# A nanobody against the helical face of a DUF1810 protein

The binder covers a largely helical surface of a bacterial DUF1810 domain-containing protein, where exposed nonpolar side chains lie among arginines and acidic residues. All structures and binding outcomes described here come from a predictive model, and none has been measured.

Target sequence: MSDPFDLQRFVDAQRDTYDTALAELSAGAKRSHWMWFVFPQIAGLGRSATAQHFAISGPDEARAYFAHPVLGPRLVESTRALVELGGSDPVAVLGSIDAQKLRSSMTLFAHTAPDEPLFRAVLDRYFGGNEDDATTGRL

Starting nanobody: EVQLVESGGGLVQAGGSLRLFCAASGFTFSDYIDAWLRQAPGKRREWVALIFASGLTLYADSVKDRFTISRDNAKNTVSLQMNSLKPEDTAIYFCARYSKGSGWLWGQGTQVTVSS

Modelled complex:
């Protein structure tokens, strides 16, 4: 009924882009711009208007995002695609800037949705188990 | 209705081996992930091993090279071979299965206790 975090902004951004994002992830090479709203990160990390628009305000918004009937399943599905690639080099898949965004996003959701094993599996496989300290400092 | 039932837990000495089994029933999908997770006393549940529909396997660093996940599709079972067990492997072990439509479904858990 209500959307106190305006999660609709993610649903709207993903409406015409999510299938392309999933296909690029499954192919192992990101080629278009969707990182901010497919793997969102906590507020305070990005400085651009786009980064600020899609920033997650805190743990309560992250929990609401994961519980969302569209966004939660998509986050799990896109995370599964990364784990299933079988590689460990996030730069090869995303490039250096977006690899850092992935680490931040997976850190956020590994802490706020700990019963979902795939977020931690990405951190372990792609980042040597190293969390993003900038994210954990803002929880 | 779908069900996951773990078995094979018990008490084992450090350095020993144990094999866990998970019987899956009621599933109609073929594209799923099977997992073993564990929860030690006072700790949060942590992933241990994953096996994908493709047969790709993935292990947590703490169990890598000691544990092996496998799947027998004919018997609809998933197993976890645990070798070189350590006291820190003591936990309740859960099997779980992910499908797109249902998310993660969990078994009841089976206790593994590793004594020194």
């Amino acid at each position: 009924m209500s959307d106190p975090f305006d999660l609709q902004r993610f649903v709207d951004a993903q409406r015409d882009t999510y299938d392309t994002a999933l296909a690029e992830l499954s192919a192992g090479a990101k080629r278009s711009h969707w990182m901010w709203f497919v793997f969102p990160q906590i507020a305070g990390l990005g400085r651009s208007a786009t980064a600020q628009h899609f920033a997650i305000s805190g743990p309560d918004e992250a929990r609401a995002y994961f519980a969302h009937p569209v966004l939660g399943p998509r986050l799990v599905e896109s995370t599964r695609a990364l784990v299933e690639l079988g590689g460990s080099d996030p730069v090869a898949v995303l490039g250096s800037i977006d690899a850092q965004k992935l680490r931040s996003s997976m850190t956020l959701f590994a802490h706020t949705a700990p019963d979902e094993p795939l977020f931690r599996a990405v951190l372990d496989r792609y980042f040597g188990g190293n969390e993003d300290d900038a994210t954990t400092g803002r929880l | 209705e779908v069900q996951l039932v773990e078995s094979g837990g018990g008490l084992v000495q450090a350095g020993g081996s144990l094999r866990l089994f998970c019987a899956a029933s009621g599933f109609t999908f073929s594209d799923y992930i099977d997992a073993w997770l564990r929860q030690a006393p006072g700790k949060r549940r942590e992933w241990v091993a994953l096996i994908f529909a493709s047969g790709l396997t993935l292990y947590a660093d703490s169990v890598k090279d000691r544990f092996t996940i496998s799947r027998d599709n004919a018997k609809n079972t998933v197993s976890l071979q645990m070798n070189s067990l350590k006291p820190e492997d003591t936990a309740i072990y859960f099997c779980a299965r992910y499908s797109k439509g249902s998310g993660w479904l969990w078994g009841q858990g089976t206790q593994v206790t590793v004594s020194s």

Numbering runs sequentially along each chain, without an antibody scheme. Residues belong to the binder unless marked as the target's.

One target helix presents V76, E77, R80, V83 and E84 to the CDR loops. A second target stretch, from E116 to R125, meets framework residues L37 and W47 along with L58 and W104. Each round mutates the reference, meaning the best design so far, and is compared with it.

## The nonpolar patch and its neighbors

Round 1 makes Y98L in CDR3, where the tyrosine rests against target V76. The variant ranks far lower, and the model cannot place it reliably. Leucine may lack the reach and flat surface that the ring supplies.

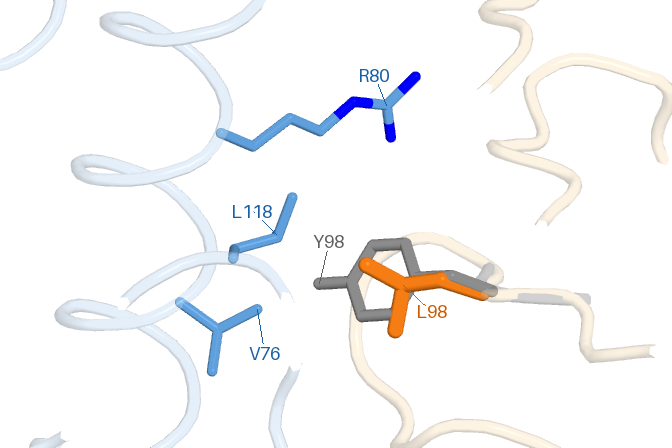
Y98L beside target V76, R80 and L118, with the old side chain gray, the new one orange and target residues blue. In every panel, a dashed line is a polar contact in that particular model; only those that persist from model to model count as bonds in the text.

Round 2 pairs Y32F in CDR1 with L50I in CDR2. Y32 grazes target R80, and L50 grazes target L118 and A121. The pair is predicted to diminish binding sharply. I50 keeps those light contacts, while F32 has no consistent partner, a difference too small to explain the result.

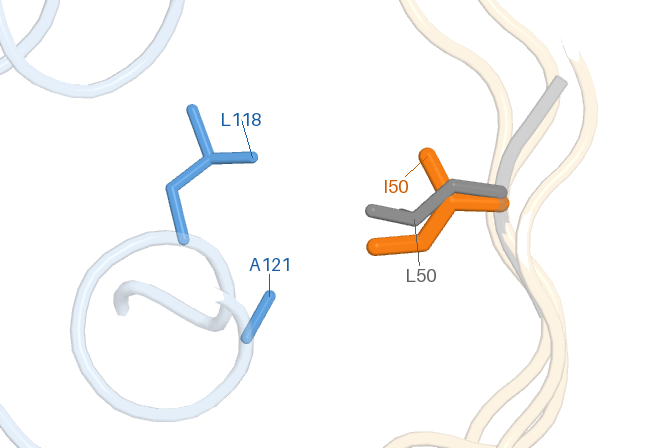
L50I near target L118 and A121.

Round 3 combines D31N in CDR1, at a salt bridge to target R80, with L56H in CDR2, which leans on target E84. By the model, this variant is much less likely to bind. No dependable pose emerges. Losing the charge opposite the arginine is a plausible cause, though the more polar histidine may contribute.

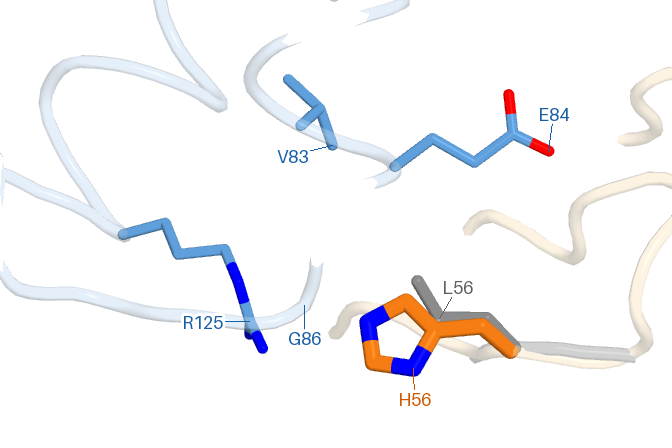
L56H overlaid on the reference pose, with target V83, E84, G86 and R125.

## CDR2 at the edge of the site

Round 4 makes A53S, at a CDR2 position with no lasting target contact. It ranks higher and becomes the reference. The serine has no steady partner either, but W104 now lies against target L118. The benefit may be indirect, perhaps through the way the loops settle.

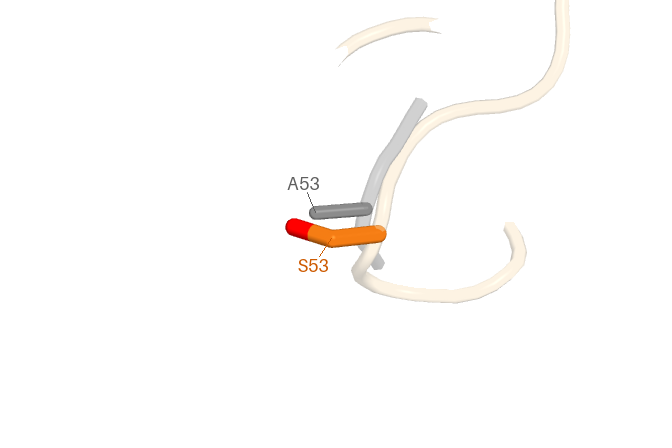
A53S, with no target residue close enough to draw.

Round 5 introduces Y32H, F52Y and L56R. Y32 brushes target R80, F52 in CDR2 covers target V83 and E84, and L56 also meets that glutamate. The set is predicted to be strongly deleterious, and its placement is uncertain. Added polarity may spoil the nonpolar cover that CDR2 gives this helix.

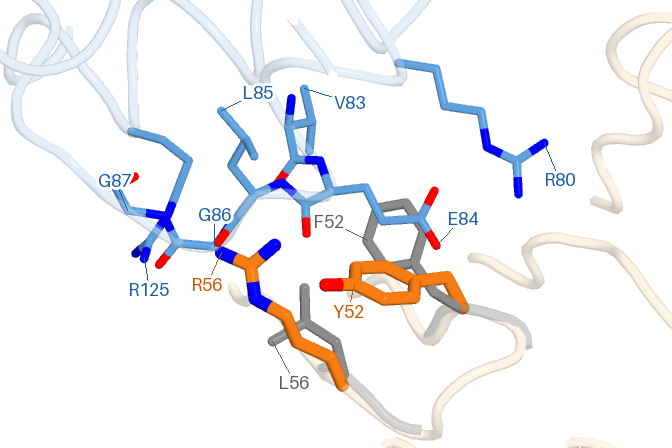
F52Y and L56R overlaid on the reference pose, near target R80, V83, E84 and R125.

Round 6 tries F52N and S54R, replacing the ring over target V83 and E84 and a serine that just reaches target E84. The design ranks far below the reference. It has no reliable pose to inspect, but asparagine probably covers the valine poorly, and any attraction between arginine and glutamate appears not to compensate.

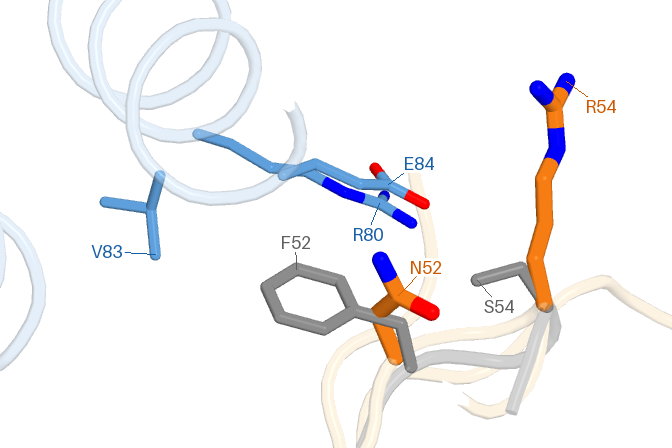
F52N and S54R overlaid on the reference pose, with target R80, V83 and E84.

## The CDR3 aromatics and surrounding loop positions

Round 7 makes Y98F and W104Y. Y98 lies against target V76 and R80, while W104 hydrogen-bonds to target E116 and covers target P117 and L118. Predicted binding falls steeply, with no well-defined complex. Aromatic character alone seems insufficient: the tyrosine hydroxyl, the larger indole or both may matter.

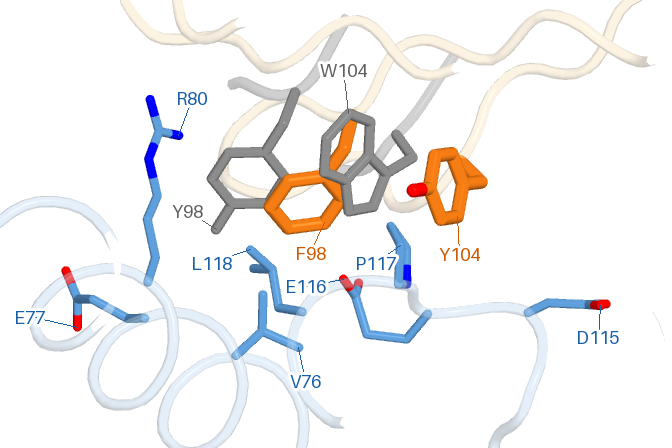
W104Y and Y98F among target V76, R80, E116, P117 and L118.

Round 8 combines T57I in CDR2 with S99G and S102Y in CDR3, all at positions without steady target contact. Together they are predicted to boost binding, and all are carried forward. The new residues also stay off the target, but S54 gains a hydrogen bond to target E84. A change in loop shape could be responsible, though no single mutation can be credited.

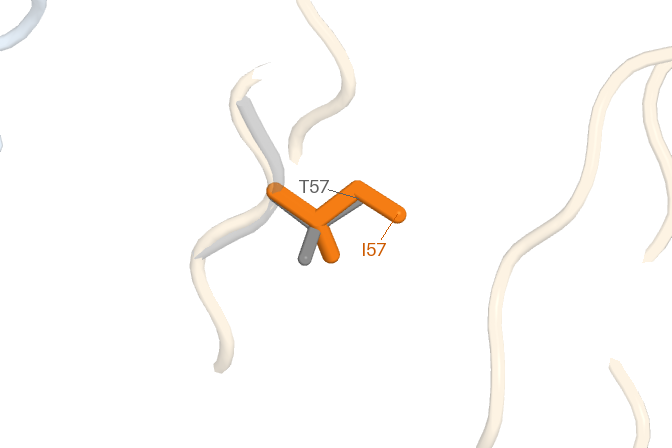
T57I, with no target residue within drawing distance.

## CDR1 and CDR2 around target R80 and E84

Round 9 introduces Y32D, at the fringe of target R80, and S54D, at the hydrogen bond to target E84. The model finds binding much less likely and settles on no clear pose. Aspartate at position 54 could repel the glutamate, and removing the ring at 32 may unsettle CDR1.

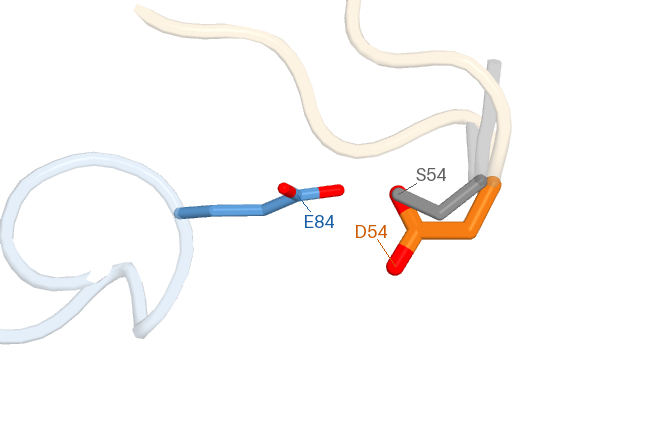
S54D overlaid on the reference pose beside target E84.

Round 10 makes I33Y, F52V and S54G. I33 in CDR1 sits against target R80 and L118, F52 covers target V83 and E84, and S54 bonds to that glutamate. This combination ranks far lower and cannot be positioned with confidence. Tyrosine may crowd its site while the two smaller residues give up contact.

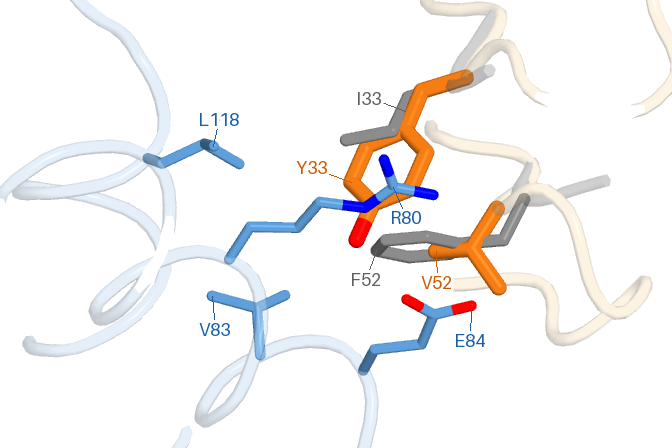
I33Y and F52V overlaid on the reference pose, with target R80, V83, E84 and L118.

Round 11 tests S53I alone, where the serine now lightly touches target R80. The mutation is predicted to be highly deleterious, leaving the binding geometry unresolved. Since alanine is tolerated and serine ranks above it, the position probably has little room for a bulky, branched side chain.

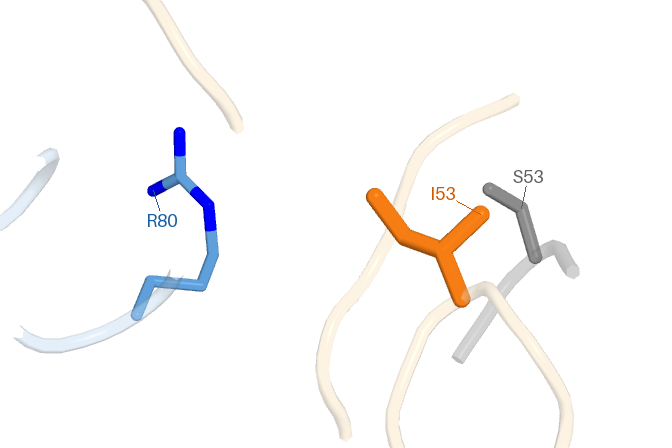
S53I next to target R80.

## Contacts spanning the two helices

Round 12 brings together S54R, L58D and Y98M. S54 hydrogen-bonds to target E84, L58 in CDR2 rests on target R125, and Y98 meets target V76 and R80. The trio is predicted to diminish binding greatly.

The nanobody shifts, with R54 bonding to the backbone of target E84 and M98 touching target V76 and L118. W47 gives up target A121 and its hydrogen bond to target D124, and replaces L37 on target P117. D31 gains a backbone hydrogen bond to target R80 but comes close to target E84, while D58 lies near target D124. Repulsion within these acidic pairs and the disturbed framework contacts likely outweigh the gains.

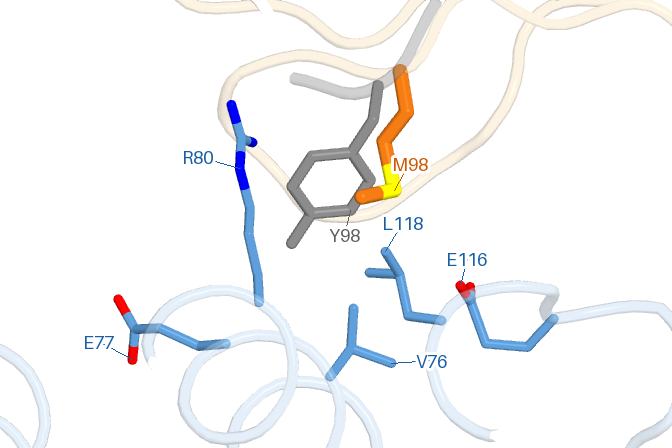
Y98M with target V76, E77, R80, E116 and L118.

Round 13 makes Y32E, I33Q and L58V. Y32 skims target R80, I33 contacts target R80 and L118, and L58 lies along target R125. The variant ranks much lower, with no trustworthy placement. Polar glutamine may suit the target leucine poorly, and valine may fall short of the arginine.

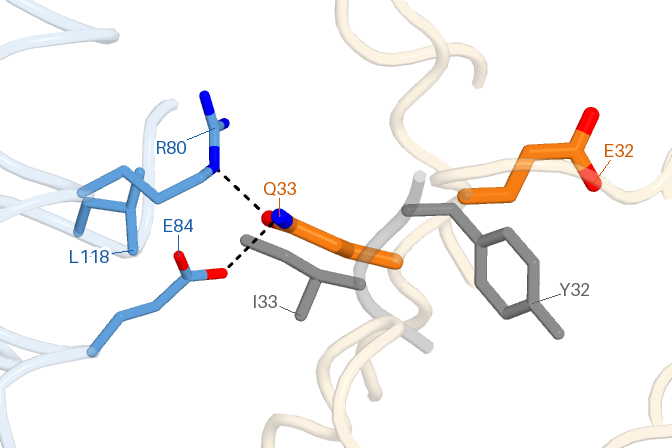
I33Q and Y32E near target R80, E84 and L118.

## Side chains converging on target R80

Round 14 pairs I33L, against target R80 and L118, with Y102P, at a position lacking a steady partner. The pair is predicted to be beneficial and becomes the reference. L33 keeps both contacts, P102 remains off the target, and F52 now also reaches target R80. Leucine's different branching may improve the fit, or proline may stiffen CDR3, but their effects cannot be separated.

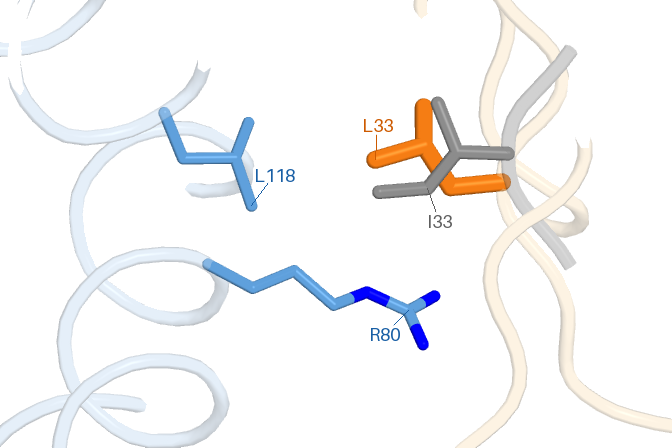
I33L with target R80 and L118.

Round 15 introduces D31E, L33F and F52T. D31 forms the salt bridge to target R80, which L33 and F52 also touch; L33 additionally meets target L118, and F52 target V83 and E84. By the model, binding becomes far less likely, and no pose is convincing. The charge is preserved, so altered side-chain size and shape around the arginine are the likelier problem.

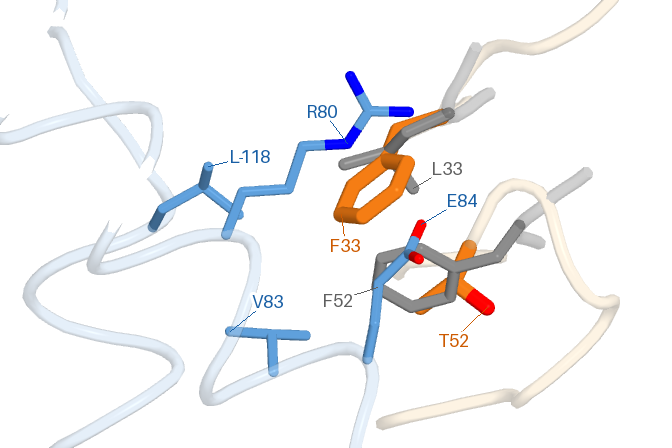
L33F and F52T with target R80, V83, E84 and L118.

Round 16 makes D31Y and S53Y, changing the acidic partner of target R80 and a serine at that arginine's margin. The result ranks far lower and has no dependable orientation. Tyrosine cannot form the salt bridge, and its bulk at position 53 may cause the crowding suspected for isoleucine.

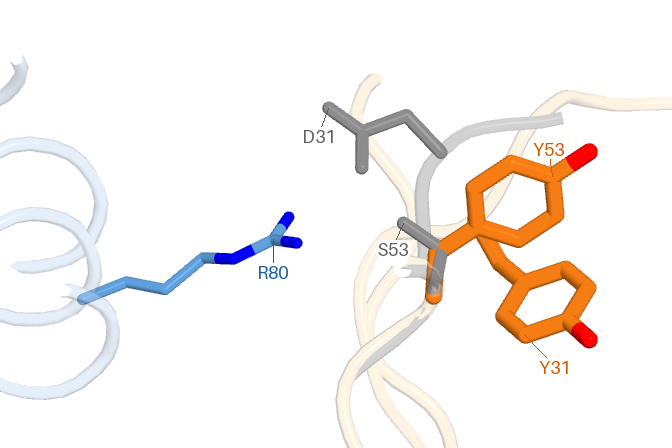
D31Y and S53Y overlaid on the reference pose around target R80.

Round 17 combines D31N, F52Y and K100I. D31 and the CDR3 residue K100 form salt bridges to target R80 and E77 respectively, while F52 spans target R80, V83 and E84. The mutations are predicted to be strongly deleterious, and the complex is poorly defined. Removing both charges is a likely cause, although the added hydroxyl may also interfere.

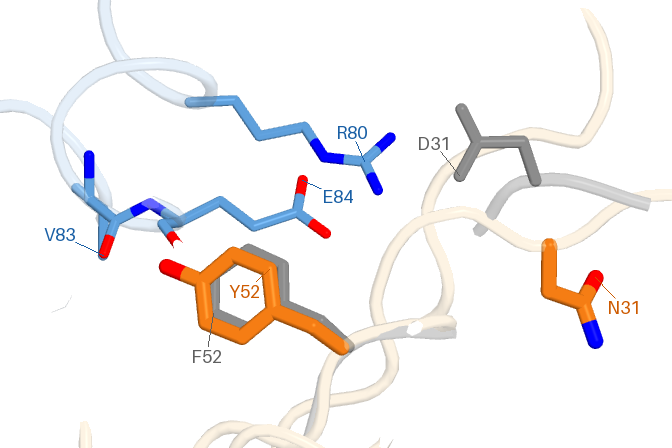
F52Y and D31N overlaid on the reference pose, with target R80, V83 and E84.

## The interface as a whole

The best design is the reference from round 14. It carries I33L, A53S, T57I, S99G and S102P, ranks far higher than the starting nanobody, and has a confidently predicted interface.

Final sequence: EVQLVESGGGLVQAGGSLRLFCAASGFTFSDYLDAWLRQAPGKRREWVALIFSSGLILYADSVKDRFTISRDNAKNTVSLQMNSLKPEDTAIYFCARYGKGPGWLWGQGTQVTVSS

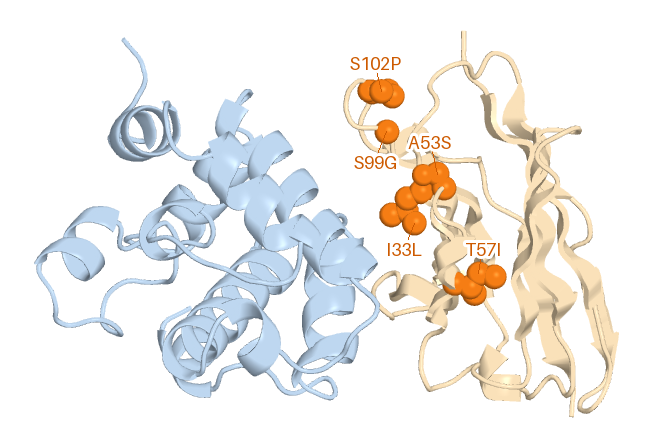
The final complex, with the target pale blue, the binder pale orange and side chains that differ from the start as orange spheres.

The predictions favor surrounding target R80 with an aspartate at 31, a leucine at 33 and the rings of F52 and Y98, which also cover target V83 and V76 respectively. Along the same helix, K100 supplies a positive charge for target E77, while S54 and L56 give target E84 a small hydrogen-bonding partner and a nonpolar neighbor. Most of these positions are tested only in combination, so their individual preferences remain inferences.

Across the second stretch, the favored design uses large nonpolar side chains: W104 on target E116, P117 and L118, L37 and W106 on target P117, W47 on target A121 and D124, and L58 on target R125. Framework R45 forms a salt bridge with target D115, whereas R44 sits near target R120, a possible repulsion that remains untested.

The model disfavors variants that remove the salt bridges, replace the contacting aromatics, put bulk at position 53 or bring acids near target E84 and D124. It favors keeping the main contacts while making conservative changes beside them and varying loop positions that do not touch the target.